Client: The target is a Tyr recombinase domain-containing protein from Bacteroidota.

Target sequence: MRQRIIRCNPFEHARYEEKEKKIRFLQKSDVAKLMSMTMNDREAEQARLIFIFSCFTGLAIADMETLQYGHIQTTADGRKYIRKERQKTKVEFIVPLHQIAEAIILHCREEQDENEEQQMLKEKGEPLIFPRECSRNVIDSRLSIVGRACGIKERLSFHMARHTFGTMTLNAGIPIESIAKMMGHASISST

Starting binder: MVIDPDGLTAESRQMLVQLSEAQENMSGGDPAVSAFAARFMDHIRARARERRRRHRSLFGRFFRR

This is the structural model for those sequences.
């Protein structure tokens, strides 16, 4: 049997304690602004895509930095999903692959296909979808530039992307307990 | 415990189906989502076609699409 989000039931209690009105998330219209823009600067464009990816998958930046193509799996009936252990909690999460997230993955693969050495060396070890090319501080700085370029009034952070995912998914009718269970939010539950 | 051939429990598979359908409803019919996906897919397909043309034949330069 595989362990998932069944470590304990503190999700319900942590939900009450962590629901501060200071939790920030983007409106659907702001997500649309991000999706409609393209940045000329390479690092800013990557920050934009990683942020959008997190909005549609709920993965934290640490989990996106270690995400491999092998973590993209397919059910017997053809549905694609992400299956990976969270870096911070070791709890496995399973997230369906939204068409936006899939489009971003395909884009990354096309950008990487012309690197034949990388493909040969990493074929068995599965390359990273978002290989780290700069420090986390640089990525955060570029994300701030993206937000201003898109006319978004709030300063963007990668924490906002996960909260935006949760809000959009909740608004689509999924109970917050199911969202937390699916995403391996044991660290949120324990706080 | 029963694990299906894809390594998922029945509970996990049911949860994936529910979430997939909710995500489609969340962004289904949203023009921004459709435009984003279409733009990336068109760009990706164009790059793949150009790469295949260069790889396949030098004489293909004269036939060009």
């Amino acid at each position: 049997m595989r362990q998932r989000i069944i470590r304990c039931n503190p999700f319900e209690h942590a939900r009450y304690e962590e629901k501060e009105k200071k939790i920030r998330f983007l409106q659907k219209s702001d997500v649309a602004k991000l999706m409609s823009m393209t940045m000329n600067d390479r690092e800013a464009e990557q920050a934009r895509l990683i942020f959008i990816f997190s909005c549609f998958t709920g993965l934290a930046i640490a989990d996106m930095e270690t995400l491999q193509y092998g973590h993209i799996q397919t059910t017997a009936d053809g549905r694609k999903y992400i299956r990976k252990e969270r870096q911070k909690t070791k709890v496995e999460f399973i997230v369906p692959l939204h068409q936006i997230a899939e489009a971003i993955i395909l884009h990354c693969r096309e950008e990487q296909d012309e690197n034949e050495e990388q493909q040969m060396l990493k074929e068995k070890g599965e390359p990273l979808i978002f290989p780290r090319e700069c420090s986390r501080n640089v990525i955060d700085s570029r994300l701030s530039i993206v937000g201003r370029a898109c006319g978004i009034k709030e300063r963007l952070s990668f924490h906002m992307a996960r909260h935006t995912f949760g809000t959009m998914t909740l608004n689509a009718g999924i109970p917050i307990e199911s969202i937390a269970k699916m995403m391996g939010h044991a660290s949120i539950s324990s706080t | 415990m029963v694990i299906d051939p894809d390594g998922l429990t029945a509970e996990s598979r049911q949860m994936l189906v529910q979430l997939s359908e909710a995500q489609e409803n969340m962004s289904g019919g949203d023009p921004a989502v459709s435009a984003f996906a279409a733009r990336f897919m068109d760009h990706i397909r164009a790059r793949a076609r150009e790469r295949r043309r260069r790889h396949r034949s030098l004489f293909g330069r004269f036939f060009r699409r």

Consultant: All structures and binding effects here are computed, not measured, and could be mistaken.

Client: Does L16F/D30L impair binding?

Consultant: No, it improves predicted binding and becomes the baseline. In the binder's first helix, Phe16 keeps leucine's contacts with target Tyr81, Ile94 and Pro96, trading Val95 for Thr75 and Arg79. Loop residue 30 gives up a salt bridge to target Lys28 but now lies against it, Val31, Ala32 and Phe56. Both patches may favor broad nonpolar contact.

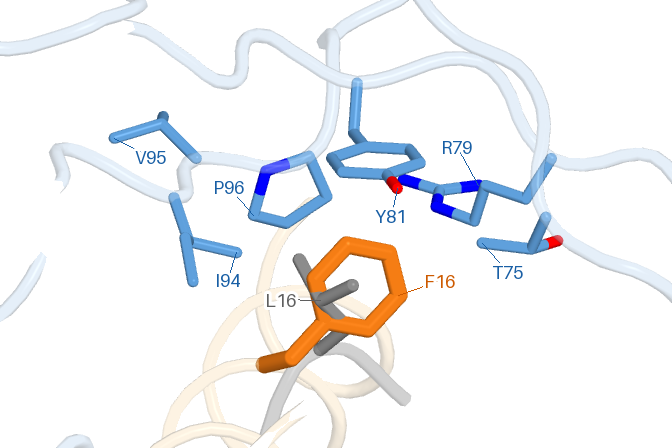
L16F near target Tyr81, Ile94 and Pro96, with the old side chain gray, the new one orange and target residues blue. Only one of the repeated predictions is pictured each time, with dashes for its possible hydrogen bonds; the text counts only contacts that most of the models share.

Client: Is D6R/Q23K/G29S a downgrade from that baseline?

Consultant: Yes, a large predicted downgrade, with no reliable placement. Binder Asp6 hydrogen-bonded to target Ala76 and Arg83, and Gln23 to Arg79, Pro96 and His98, while Gly29 only grazed Lys28. New positive charges near those arginines may be unwelcome.

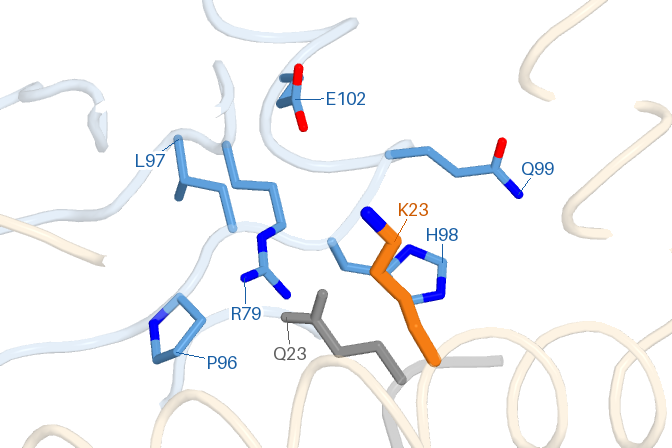
Q23K near target Arg79, Pro96 and His98.

Client: Is binding preserved in E11L/Q18F/L19A?

Consultant: No, it's predicted to fall sharply, and the pose is uncertain. The mutations remove binder Glu11's salt bridge to target Lys181, Gln18's hydrogen bond to Ser178, and most of the Leu19 side chain that met Pro96, Phe165, Ile174 and Met182. Any of these could matter.

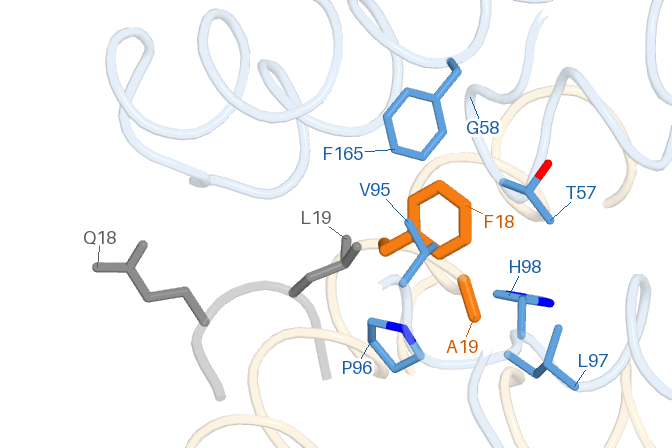
L19A and Q18F near target Pro96 and Phe165, with the variant laid onto the earlier design's pose.

Client: Does E11L/A22L impair binding?

Consultant: Yes, predicted binding is impaired, without a dependable pose. Binder position 11 again loses its charge, and leucine may crowd the spot where Ala22 touched target Ile174.

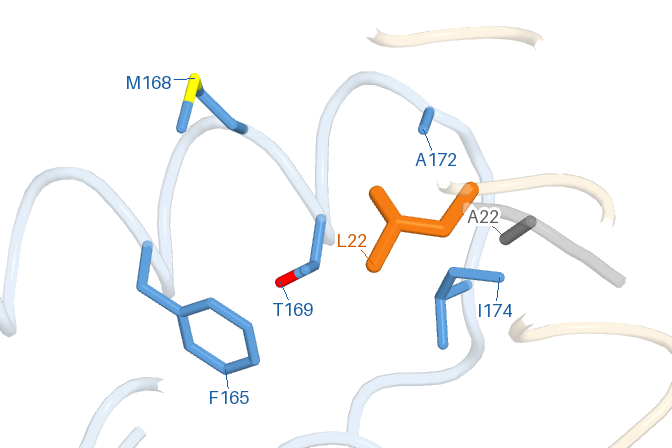
A22L near target Thr169, Ala172 and Ile174.

Client: Should F16L/F36E count as a downgrade?

Consultant: Yes, a predicted downgrade, with the placement unresolved. Binder position 16 loses its ring, and in the second helix a charge replaces Phe36, which touched target Met35 and Ile100. Glutamate probably suits those nonpolar neighbors poorly.

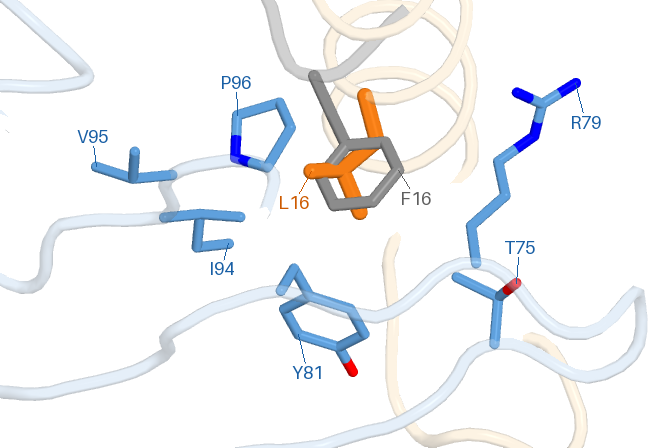
F16L near target Tyr81, Ile94 and Pro96.

Client: Does Q23N/F36E preserve binding?

Consultant: No, predicted binding is reduced, and the pose shifts. The binder's shorter Asn23 still bonds to the backbone of target Pro96 but loses hydrogen bonds to Arg79 and His98. Binder Glu36 touches Ala32 instead of Met35 and Ile100.

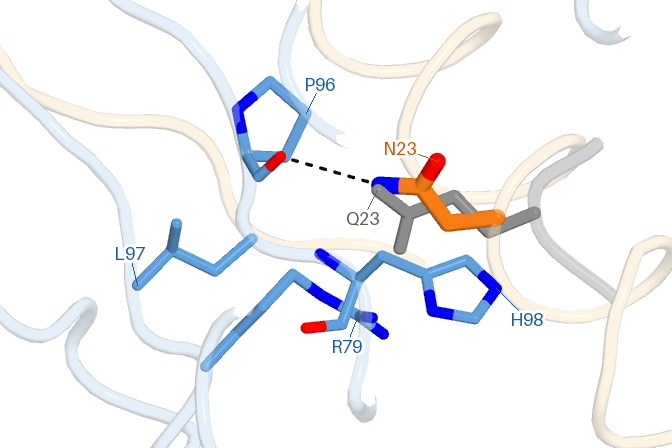
Q23N near target Arg79, Pro96 and His98.

Client: Does G7S/N25L harm binding?

Consultant: Yes, severely in the prediction, leaving no trustworthy pose. Binder Gly7 bonded through its backbone to target Arg83, and Asn25 touched Ala172. The loop may need glycine's flexibility, though either mutation could be responsible.

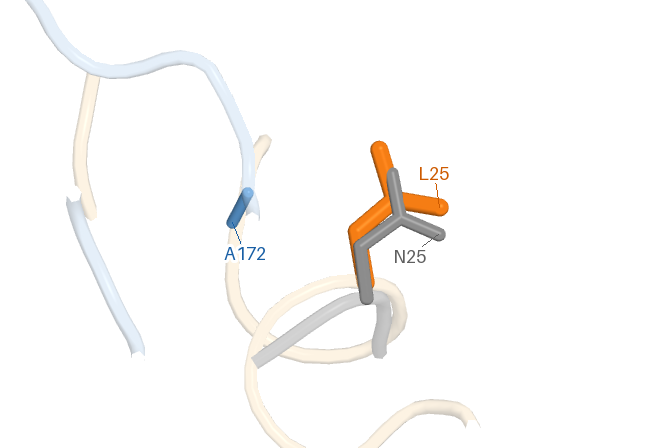
N25L beside target Ala172.

Client: Is L8F/M26I a step down?

Consultant: No, a predicted upgrade, and the new baseline. Binder Leu8 touched only target Ile94, whereas Phe8 adds Tyr81 and Arg83, plausibly bracing the loop. Binder Ile26 keeps Met168 and gains Ala172, while giving up Phe56, Phe165 and a backbone bond to Lys28.

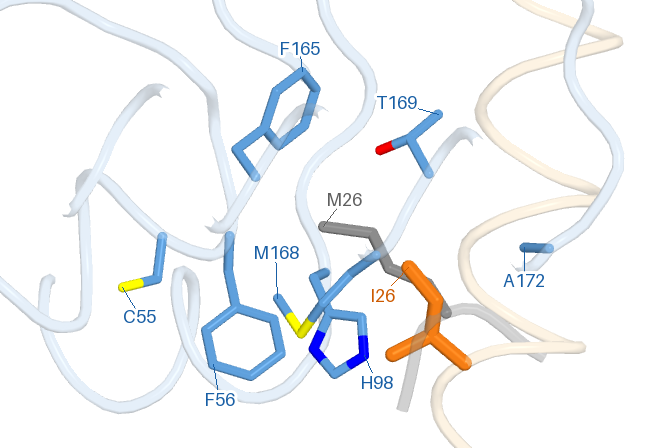
M26I near target Phe56, Phe165, Met168 and Ala172.

Client: Is binding preserved in D6T/I26F/F62Y?

Consultant: No, it's predicted to weaken. Binder Thr6 loses aspartate's hold on target Thr75, Ala76 and Arg83. Binder Phe26 trades Ala172 for Lys28, Val31 and Phe56, and position 62 has no lasting contact either way. The released loop may outweigh the ring's gains.

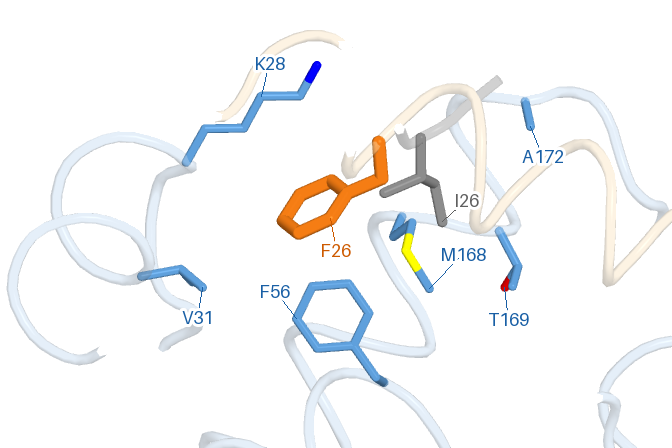
I26F near target Lys28, Val31, Phe56 and Met168.

Client: Does M15R/V33F/F36A impair binding?

Consultant: No, predicted binding improves, so all three carry forward. Binder Phe33 keeps target Met35 and Phe56, swapping Ile100 for Lys28 and Val31. Binder Ala36 touches only Ala32, while Phe40 gains Met35 and Ile52 and leaves Ala103 and His107. Removing one ring may let its neighbors settle, without glutamate's charge. Binder Arg15 adds target Ser178, despite the like charge of nearby Lys181.

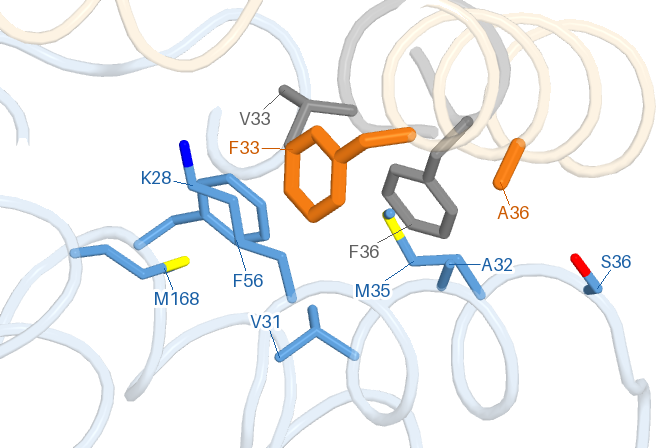
V33F and F36A near target Val31, Ala32, Met35 and Phe56, with the old binder laid onto the new pose.

Client: Is P5I/Q23W a downgrade?

Consultant: No, a lateral move in the prediction, so the baseline stays. Binder Ile5 touches target Ala76 as proline did. Binder Trp23 loses the Arg79 hydrogen bond, keeps the one to Pro96, and reaches Phe56, Phe165 and Thr169, which may compensate.

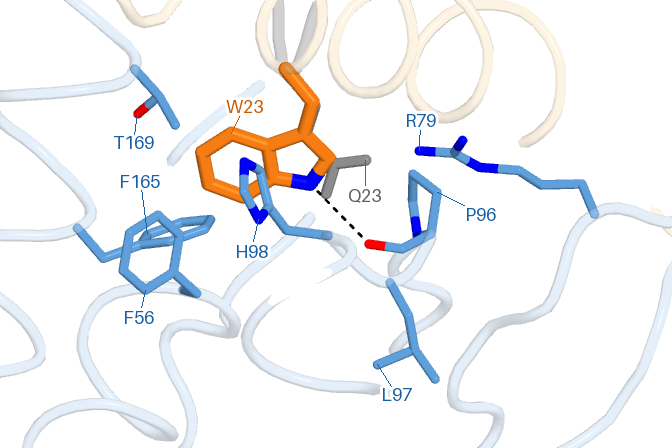
Q23W near target Phe56, Arg79, Pro96 and Phe165.

Client: Does binding survive L30Y/F59L?

Consultant: Yes, it's predicted to be essentially preserved, and the baseline stands. Binder Tyr30 keeps leucine's contact with target Lys28 and adds Ser29, to no evident benefit. Binder position 59 stays clear of the interface.

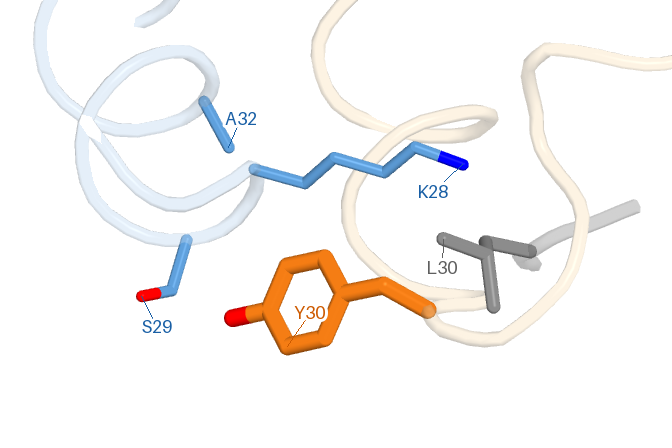
L30Y near target Lys28, Ser29 and Ala32.

Client: Does P5E/R51A weaken binding?

Consultant: No, predicted binding improves, giving a new baseline. Binder Glu5 still touches target Ala76. Binder Ala51 gives up arginine's salt bridge to Glu114 and sits against Glu110 and Glu111, while Arg47 gains contact with target His107, and Ala48 with Leu106. Perhaps the smaller side chain lets the helix nestle closer.

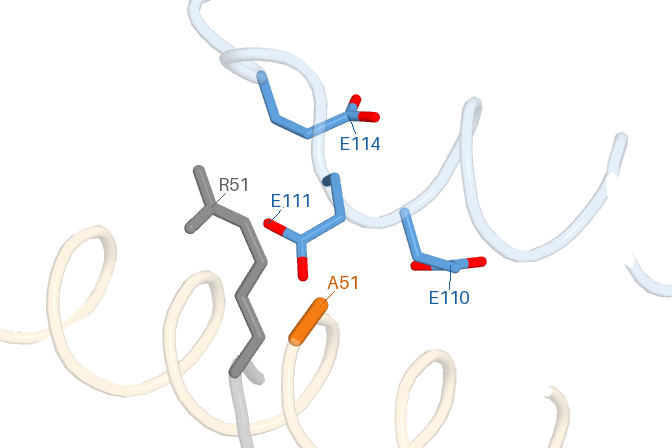
R51A near target Glu110, Glu111 and Glu114.

Client: Would L19Q/I44L be a downgrade?

Consultant: No, it's predicted to be about level, and is not kept. Binder Gln19 retains target Pro96 and Met182 but loses Val95 and Phe165. Binder Leu44 adds Ile104 to Leu49, Ala103 and His107, possibly offsetting that.

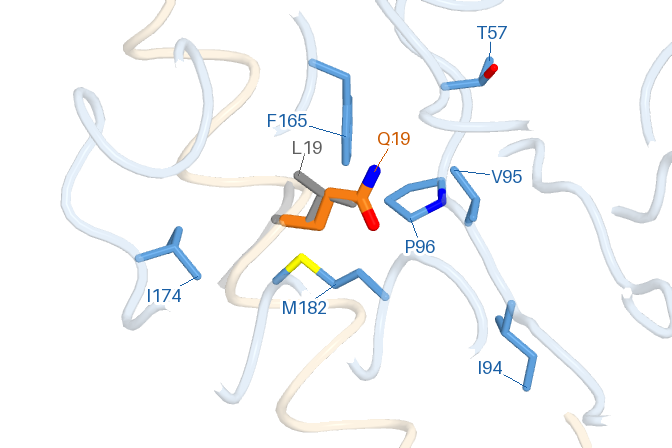
L19Q near target Val95, Pro96, Phe165 and Met182.

Client: Is binding preserved in F8L/I26M/F40L?

Consultant: No, it's reduced in the prediction. Binder Leu8 retains only target Ile94, and Leu40 loses Leu49 and Ile104, suggesting that leucine underfills both sites. Binder Met26 gains Phe56, but Arg47 loses its salt bridge to target Glu45.

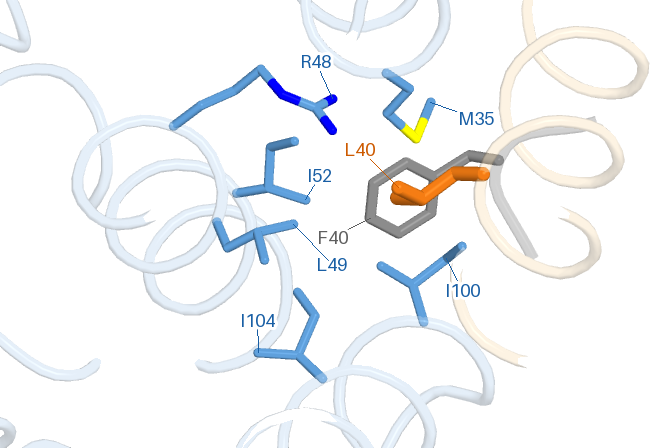
F40L near target Met35, Leu49, Ile52 and Ile104.

Client: Does D6P/R54P impair binding?

Consultant: Yes, predicted binding suffers. Binder Pro6 keeps a backbone bond to target Arg83 but loses Thr75 and Ala76, and Gly7 loses its own bond to Arg83. Binder Pro54 forfeits a salt bridge to Glu111 and may disrupt the second helix.

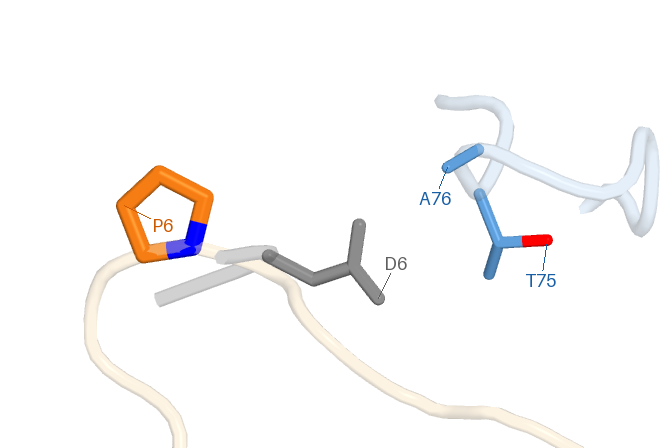
D6P near target Thr75 and Ala76.

Client: Which design is best overall?

Consultant: The baseline reached with P5E/R51A, which also carries L16F/D30L, L8F/M26I and M15R/V33F/F36A. It is predicted to bind far better than the start, with a confidently modelled interface.

Final binder: MVIDEDGFTAESRQRFVQLSEAQENISGGLPAFSAAAARFMDHIRARAREARRRHRSLFGRFFRR

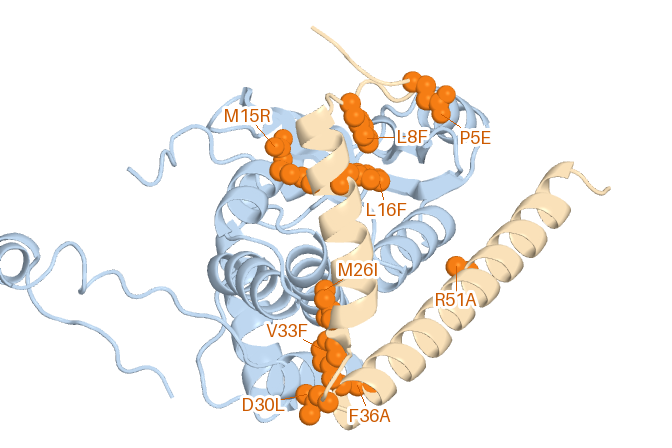
The final complex, with the target pale blue, the binder pale orange and side chains that differ from the start as orange spheres.

Client: What does this target want from a binder?

Consultant: Mutations always came in groups, so individual credit is an inference. The predictions favor aromatic rings at binder positions 8 and 16, against target Tyr81 and Ile94, and at 33 and 40, on the nonpolar surface around target Met35. They favor small residues at binder 36 and 51, and a nonpolar one at 44, by target Leu49. Binder Asp6, Gly7 and Gln23 supply hydrogen bonds, while Arg47 and Arg54 pair with target Glu45 and Glu111.

There is some latitude, as variants with binder Gln19, Trp23 or Tyr30 hold level. The predictions argue against variants that replace binder Asp6, Gly7, Glu11 or Ile26, enlarge Ala22, cut position 19 to alanine, put lysine or asparagine at 23, or introduce glutamate at 36 or proline at 54.